An exposed β-strand edge beside a helix poses a double chemical problem: its backbone polar groups need hydrogen-bond partners, while the neighbouring side chains need a surface of complementary shape and polarity. Such a site, on a DUF4251 domain-containing protein from Lewinellaceae, was addressed here with an 85-residue minibinder. Binding was never measured, and every structure and outcome described was computed.

Target sequence: MKFLINFLLIALFPFVIKQGDAGVAEDNKVYCNARYDFCIEYPEKYFSAAVEADNGDGITLPTFDGAGRVAVFGSFNVMNWSLEDIYYFNFEAAVRENPEVKTVESHLDGDQGDVTMQVGNETRFFRIWRLKDTYVTMEIDVDKGREVLLEDLKKSVVFHRNS

Starting binder sequence: QLVAFFSYRFDDGGSVSLRLTPIRDDDDPDRIRYTITVEMTDPDGDTETETFTLTVPADVSPPTLALRIFRFFKSAIAEFRERRR

Structure prediction before any mutation:
Amino acid sequence: MKFLINFLLIALFPFVIKQGDAGVAEDNKVYCNARYDFCIEYPEKYFSAAVEADNGDGITLPTFDGAGRVAVFGSFNVMNWSLEDIYYFNFEAAVRENPEVKTVESHLDGDQGDVTMQVGNETRFFRIWRLKDTYVTMEIDVDKGREVLLEDLKKSVVFHRNS
Amino acid sequence: QLVAFFSYRFDDGGSVSLRLTPIRDDDDPDRIRYTITVEMTDPDGDTETETFTLTVPADVSPPTLALRIFRFFKSAIAEFRERRR
């Protein structure tokens, strides 16, 4: 519904936006991880820091307002699991780790698996991408009631697989 | 109580989903009743829906219930994958 509304507004009312502003609203940083064969792009303006993990597995991006946190990290797919198997394993672990879960929503397709849970005073989200020899997990935690922030972070942190 | 929604998209564009929703029933405080709705959509957009009732003890923890329903959903995926062949 939101996309249809936004699309219609853009189509009906062209914005008077200066072309010389290209790149200012889209100034993204890139983090690449050669061990797990992925990169992400993320908007610097949302995050107060970019904290690379000491073990080299990924990066953590806390938001300026402290209401959200994104973590992206890789794992080895040593058993050559399908995305379905990786998802099932991680879903079961996540559910066991969150005994106060009230809601669970999940979506799985051929390339991506998502889980969203409402647990206590947080909404917790993870997304998994399967690569050939690795898989990558994005975790997003936001304060309860910050679902708009969660959706903004999902869209703003862009995953790229290395070929 | 637990509310859950699971969905799976097959490679051909069809899908299966499961929704778990508590039923309002105050006649037995020692148990909770749920509706399970399983929906399968084929690649052409035709949809089948099946509804089940599940009763569990009221003290079953939400994680335990979620894992049981998840296993049931996995069985639904397998069944619908077989039908689609």

In the starting model, the binder's first strand paired with target residues Lys102 to Leu108, and its helix lay against the target helix spanning Glu84 to Arg96. Each candidate was compared with the parent sequence, the best design up to that point. All mutations were in the binder.

The first candidate was p.Phe5Tyr + p.Arg9His + p.Arg81Tyr. On the binder strand, Phe5 had paired with target Val104 and Ser106 and rested on His107, while Arg9 had paired with Leu108 and touched Asp109. Helical Arg81 had formed a salt bridge with target Glu84. With these mutations, predicted binding fell sharply, and no reliable complex emerged. Removing positive charge beside two target carboxylates may have contributed.

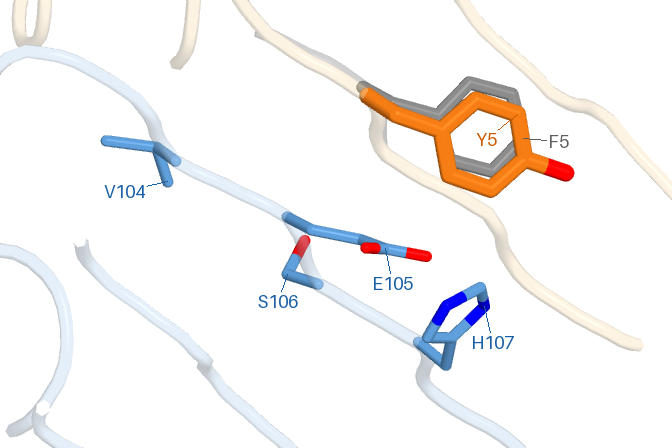
Mutation p.Phe5Tyr on the parent pose beside target Val104 to His107, with the old side chain gray, the new one orange and target residues blue. Dashes in these pictures mark polar contacts in a single prediction; the discussion ignores those that don't recur across predictions.

In p.Pro62Asn, the residue replaced was a proline early in the binder helix that had leaned on target Val101. The computed verdict was a gain. Asn62 kept that contact and hydrogen-bonded to the Val101 backbone, probably helping because asparagine can donate hydrogen bonds and proline cannot. This candidate became the parent sequence.

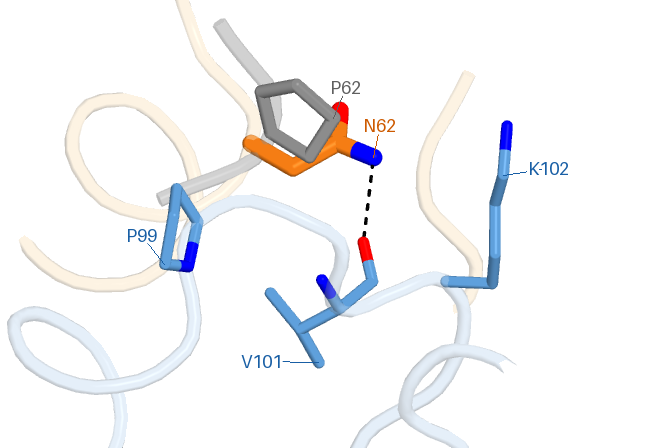
Mutation p.Pro62Asn near target Pro99, Val101 and Lys102.

The pair p.Phe5Trp + p.Tyr8Phe altered the strand, where Phe5 had lain against target His107 and Tyr8 against Glu84 and Leu108. Applied to the parent sequence, it strongly disfavored predicted binding, leaving no trustworthy pose. Either the bulkier indole or the missing hydroxyl could have been responsible.

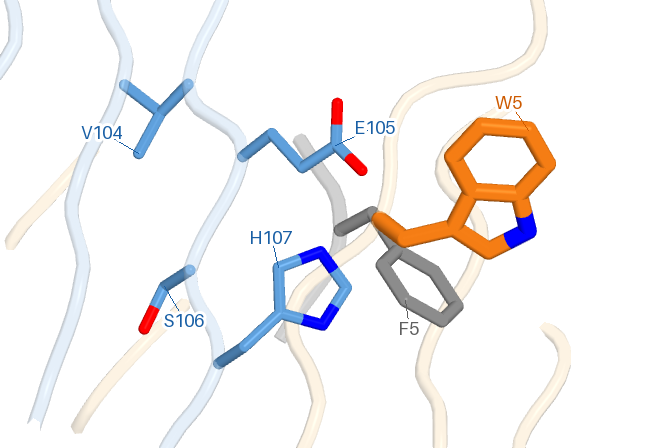
Mutation p.Phe5Trp on the parent pose beside target Val104 to His107.

In the helix, p.Pro63Glu + p.Phe70Ile replaced a proline touching target Val95, Pro99 and Val101 and a ring touching Tyr87, Tyr88 and Phe91. The pair was predicted to impair binding severely, and the binder could not be placed with confidence. A carboxylate plausibly suited the nonpolar surroundings of position 63 poorly, although its effect was not isolated.

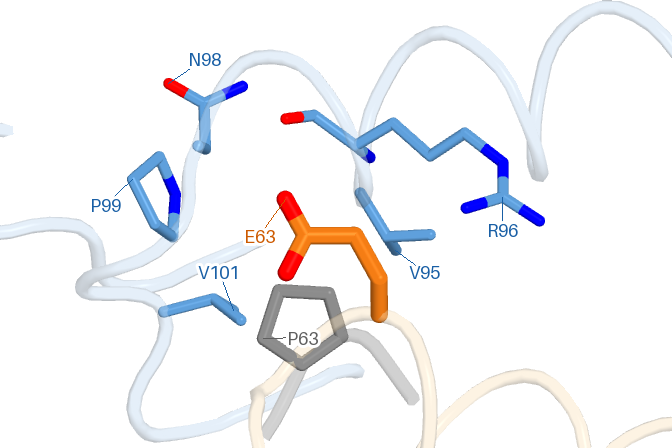
Mutation p.Pro63Glu on the parent pose near target Val95, Arg96, Asn98, Pro99 and Val101.

The candidate p.Phe6Asn + p.Ala66Val changed strand residue Phe6, which had contacted target Phe91, Val104 and Ser106, and helical Ala66, which had grazed Phe91 and Val95. Carrying both, the binder was expected to attach far less firmly. No dependable pose remained, perhaps because a polar amide faced a hydrophobic patch or because valine crowded the helix.

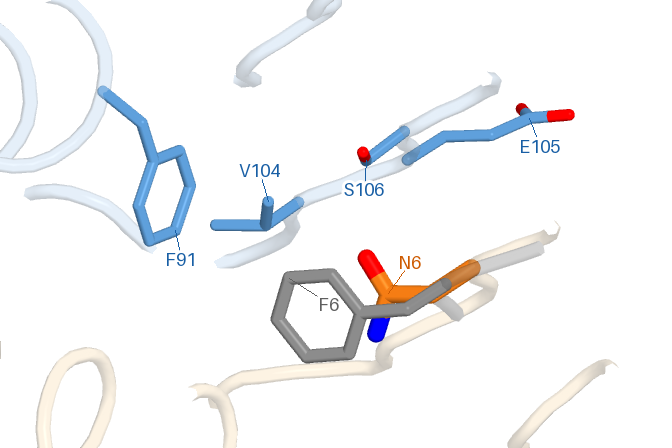
Mutation p.Phe6Asn on the parent pose near target Phe91 and Val104 to Ser106.

Before p.Ala4Gly + p.Leu67Gln, strand residue Ala4 had only brushed target Val104, whereas helical Leu67 had sat against Phe91, Glu92, Val95 and Arg96. Once both were replaced, modelled binding dropped steeply and the placement became uncertain. Glycine may have loosened the strand, and glutamine may have weakened nonpolar packing between the helices.

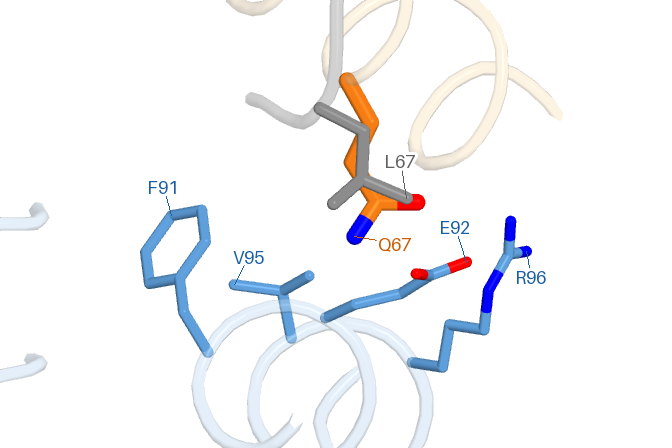
Mutation p.Leu67Gln on the parent pose near target Phe91, Glu92, Val95 and Arg96.

With p.Phe5His + p.Arg9Trp, two residues in the strand pairing changed: Phe5, beside target His107, and Arg9, which in this parent formed a salt bridge with Asp109. The predicted result was a large loss, without a credible complex. Tryptophan could not have preserved the ion pair, though the more polar ring at position 5 may also have mattered.

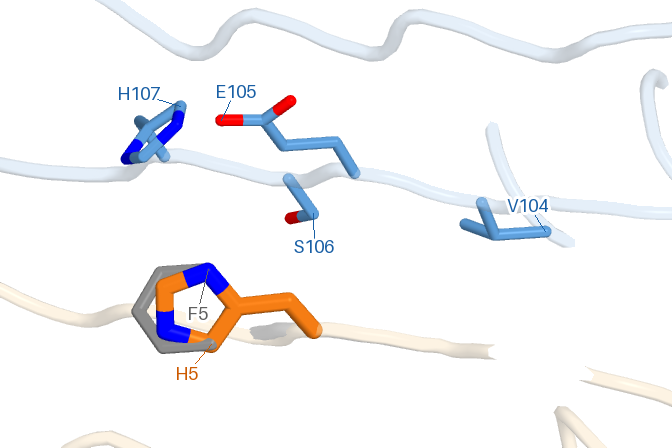
Mutation p.Phe5His on the parent pose beside target Val104 to His107.

At the amino terminus, p.Gln1Asn + p.Leu2Ile replaced Gln1, which had scarcely reached target Lys102, and Leu2, which had rested on it. Introduced into the parent sequence, they heavily disfavored computed binding. Neither new residue held a steady contact, the binder shifted, and packing was lost between binder Phe6, Asn62 and Leu67 and target Val104, Val101 and Arg96, respectively. The local contacts did not explain so large an effect.

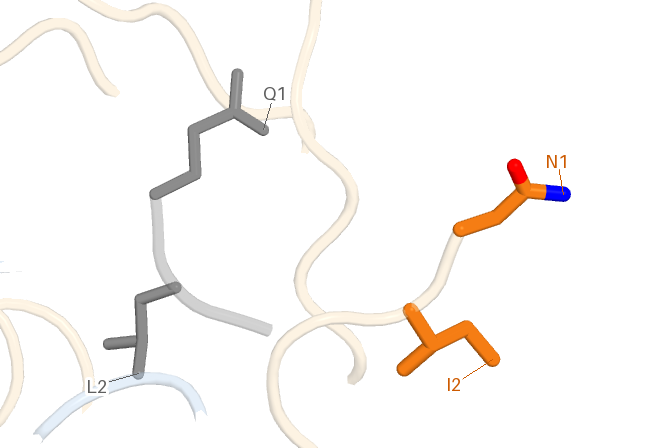
Mutations p.Gln1Asn + p.Leu2Ile, with the old binder laid onto the new pose and no target residue close enough to draw.

The single mutation p.Phe6Leu removed the ring that had met target Phe91, Val104 and Ser106. It was predicted to impair binding greatly. Leu6 found no stable partner, the pose moved, and binder Asn62 no longer packed against target Val101. In this background, the smaller side chain apparently could not hold the packing together.

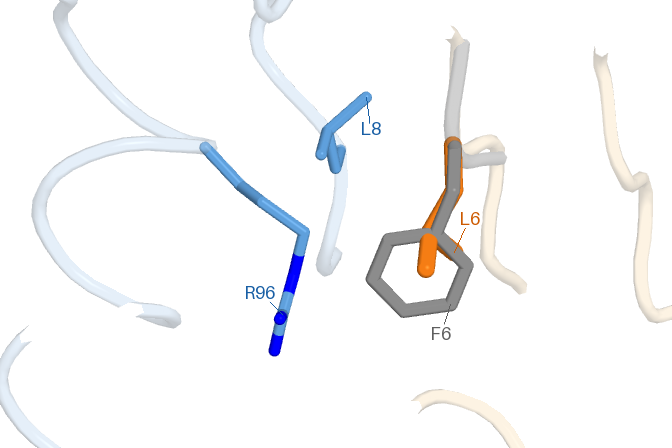
Mutation p.Phe6Leu, with the old binder laid onto the new pose, near target Leu8 and Arg96.

The helix mutations p.Pro63Ala + p.Lys74Met replaced the proline against target Val95, Pro99 and Val101 and a lysine against Tyr88. Carrying them, the binder was expected to attach about as firmly as before. Ala63 retained Val95 and Pro99, Met74 touched Glu84, and binder Tyr8 and Arg71 picked up target Asp109 and Tyr88, respectively. Gains and losses seemingly balanced, and the parent sequence was kept.

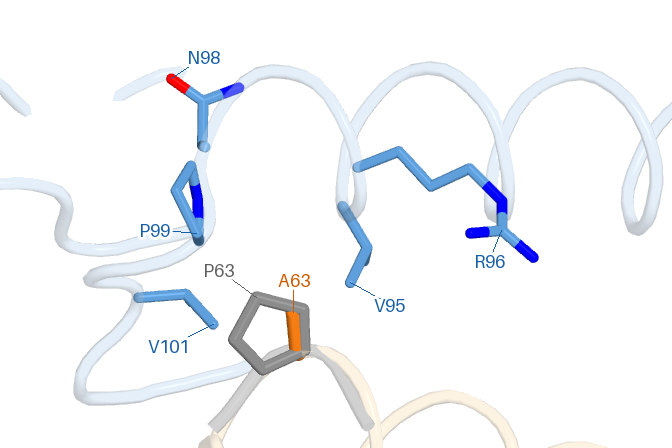
Mutation p.Pro63Ala near target Val95, Arg96, Asn98, Pro99 and Val101.

Next came p.Ala4Val + p.Ser7Thr + p.Asn62Lys. Ala4 had lightly touched target Val104, Ser7 had paired with Ser106 and Leu108 and hydrogen-bonded to His107, and Asn62 had bonded to the Val101 backbone. With all three changed, predicted binding went down substantially, and no convincing pose was found. Loss of the Asn62 amide was a plausible cause, as was added branching on the strand.

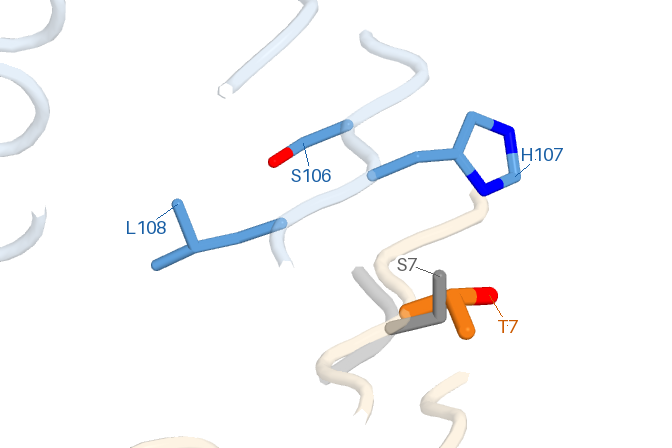
Mutation p.Ser7Thr on the parent pose beside target Ser106, His107 and Leu108.

In p.Val3Glu + p.Pro63Gly, the valine had paired through its backbone with target Lys102 and Val104, and the proline had contacted Val95, Pro99 and Val101. The modelled verdict was a gain. Glu3 preserved the pairing, and Gly63 formed a backbone hydrogen bond with target Pro99. Binder Leu2, Ala66 and Arg71 gained target Val101, Phe91 and Tyr88, respectively, while Lys74 lost Tyr88. Glycine offered a backbone NH that proline lacks and may have allowed a closer approach than alanine or glutamate, but Glu3 could have shared the credit. Both mutations entered the parent sequence.

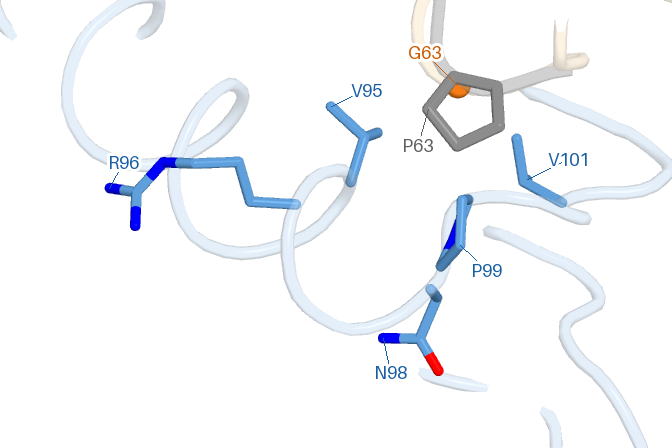
Mutation p.Pro63Gly near target Val95, Arg96, Asn98, Pro99 and Val101.

The candidate p.Phe6Leu + p.Tyr8Glu replaced two strand aromatics, the first against target Phe91, Val104 and Ser106 and the second against Leu108. Applied to the parent sequence, it markedly disfavored predicted binding and gave no reliable arrangement. Besides the reduced packing surface, Glu8 may have been repelled by target Glu84 and Asp109.

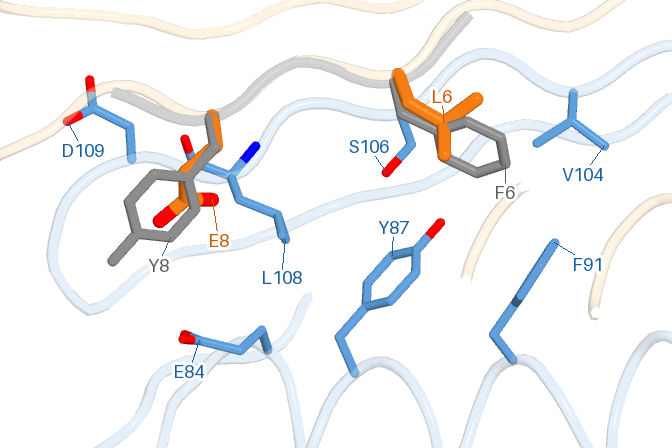
Mutations p.Phe6Leu + p.Tyr8Glu on the parent pose near target Glu84, Tyr87, Phe91, Val104, Ser106, Leu108 and Asp109.

Three strand residues changed in p.Phe6Met + p.Ser7Leu + p.Arg9Phe. Their side chains had respectively contacted the target's Phe91 patch, hydrogen-bonded to His107 and lain against Asp109. The combination was predicted to impair binding badly, with no well-defined complex. Nonpolar replacements at positions 7 and 9 probably left polar target groups without partners.

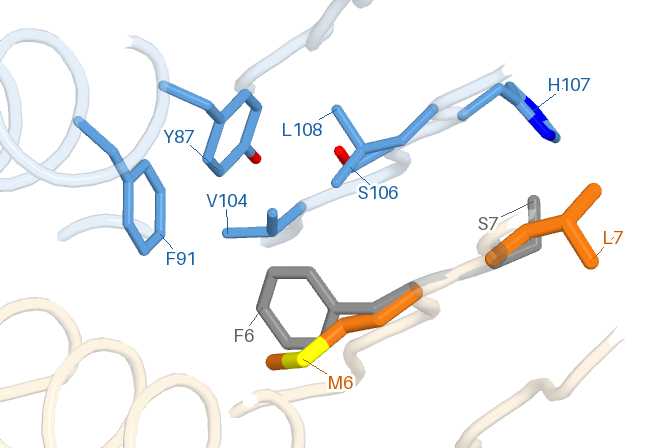
Mutations p.Phe6Met + p.Ser7Leu on the parent pose near target Tyr87, Phe91, Val104 and Ser106 to Leu108.

In p.Gln1Met + p.Phe6Leu + p.Phe70Ile, Gln1 had grazed target Lys102, Phe6 had met Phe91, Val104 and Ser106, and Phe70 had contacted Tyr87, Tyr88, Phe91 and Leu108. Carrying these mutations, the binder was expected to attach more firmly. Met1 remained marginal, Leu6 touched Phe91 and Ser106, and Ile70 lay against Tyr88, Phe91, Glu92 and Val95. Binder Tyr8 gained a hydrogen bond to target Glu84, and Ala66 moved from Phe91 to Val95. Binder Leu67 lost Phe91, and Arg71 left Tyr88 to sit near the like-charged Arg96. Leu6 and Ile70 had each appeared in poorer candidates, so they may have repacked jointly around Phe91, although Met1 or the altered parent could also have mattered. All three were retained.

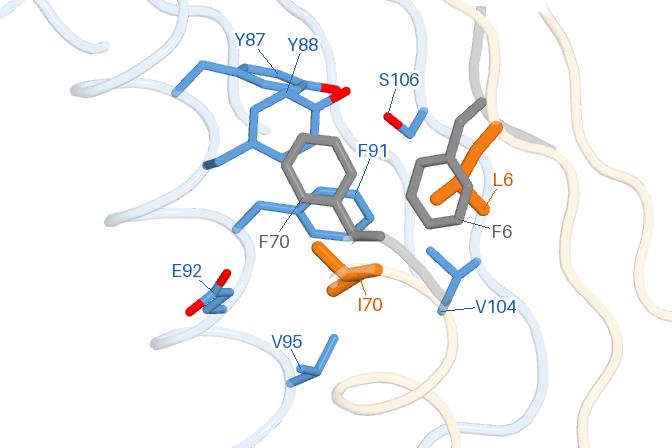
Mutations p.Phe6Leu + p.Phe70Ile near target Tyr87, Tyr88, Phe91, Glu92, Val95, Val104 and Ser106.

The best design was therefore p.Gln1Met + p.Val3Glu + p.Phe6Leu + p.Pro62Asn + p.Pro63Gly + p.Phe70Ile. It had a confidently modelled interface and was predicted to bind far better than the starting binder.

Final binder sequence: MLEAFLSYRFDDGGSVSLRLTPIRDDDDPDRIRYTITVEMTDPDGDTETETFTLTVPADVSNGTLALRIIRFFKSAIAEFRERRR

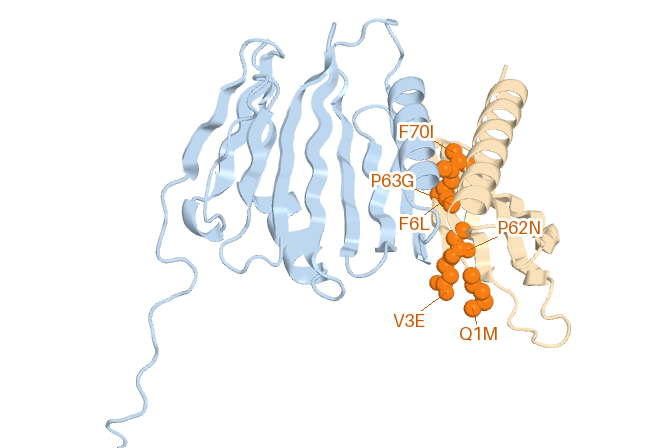
The final complex, with the target pale blue, the binder pale orange and side chains differing from the start as orange spheres.

Overall, the predictions favored a binder strand pairing with target Lys102 to Leu108 through positions 3, 5, 7 and 9. Preferred side chains were phenylalanine at 5 and serine at 7 beside target His107, tyrosine at 8 and arginine at 81 for Glu84, and arginine at 9 for Asp109, although none was tested alone. Early in the helix, the models favored asparagine at 62 and glycine at 63, hydrogen-bonding to the backbone of target Val101 and Pro99. Binder positions 6, 66, 67 and 70 called for nonpolar side chains sized as a group to cover target Tyr88, Phe91 and Val95. The predictions argued against shrinking position 6 alone, and against combinations that put polar groups on this patch, an acid at 8 or 63, or large nonpolar residues at 7 or 9.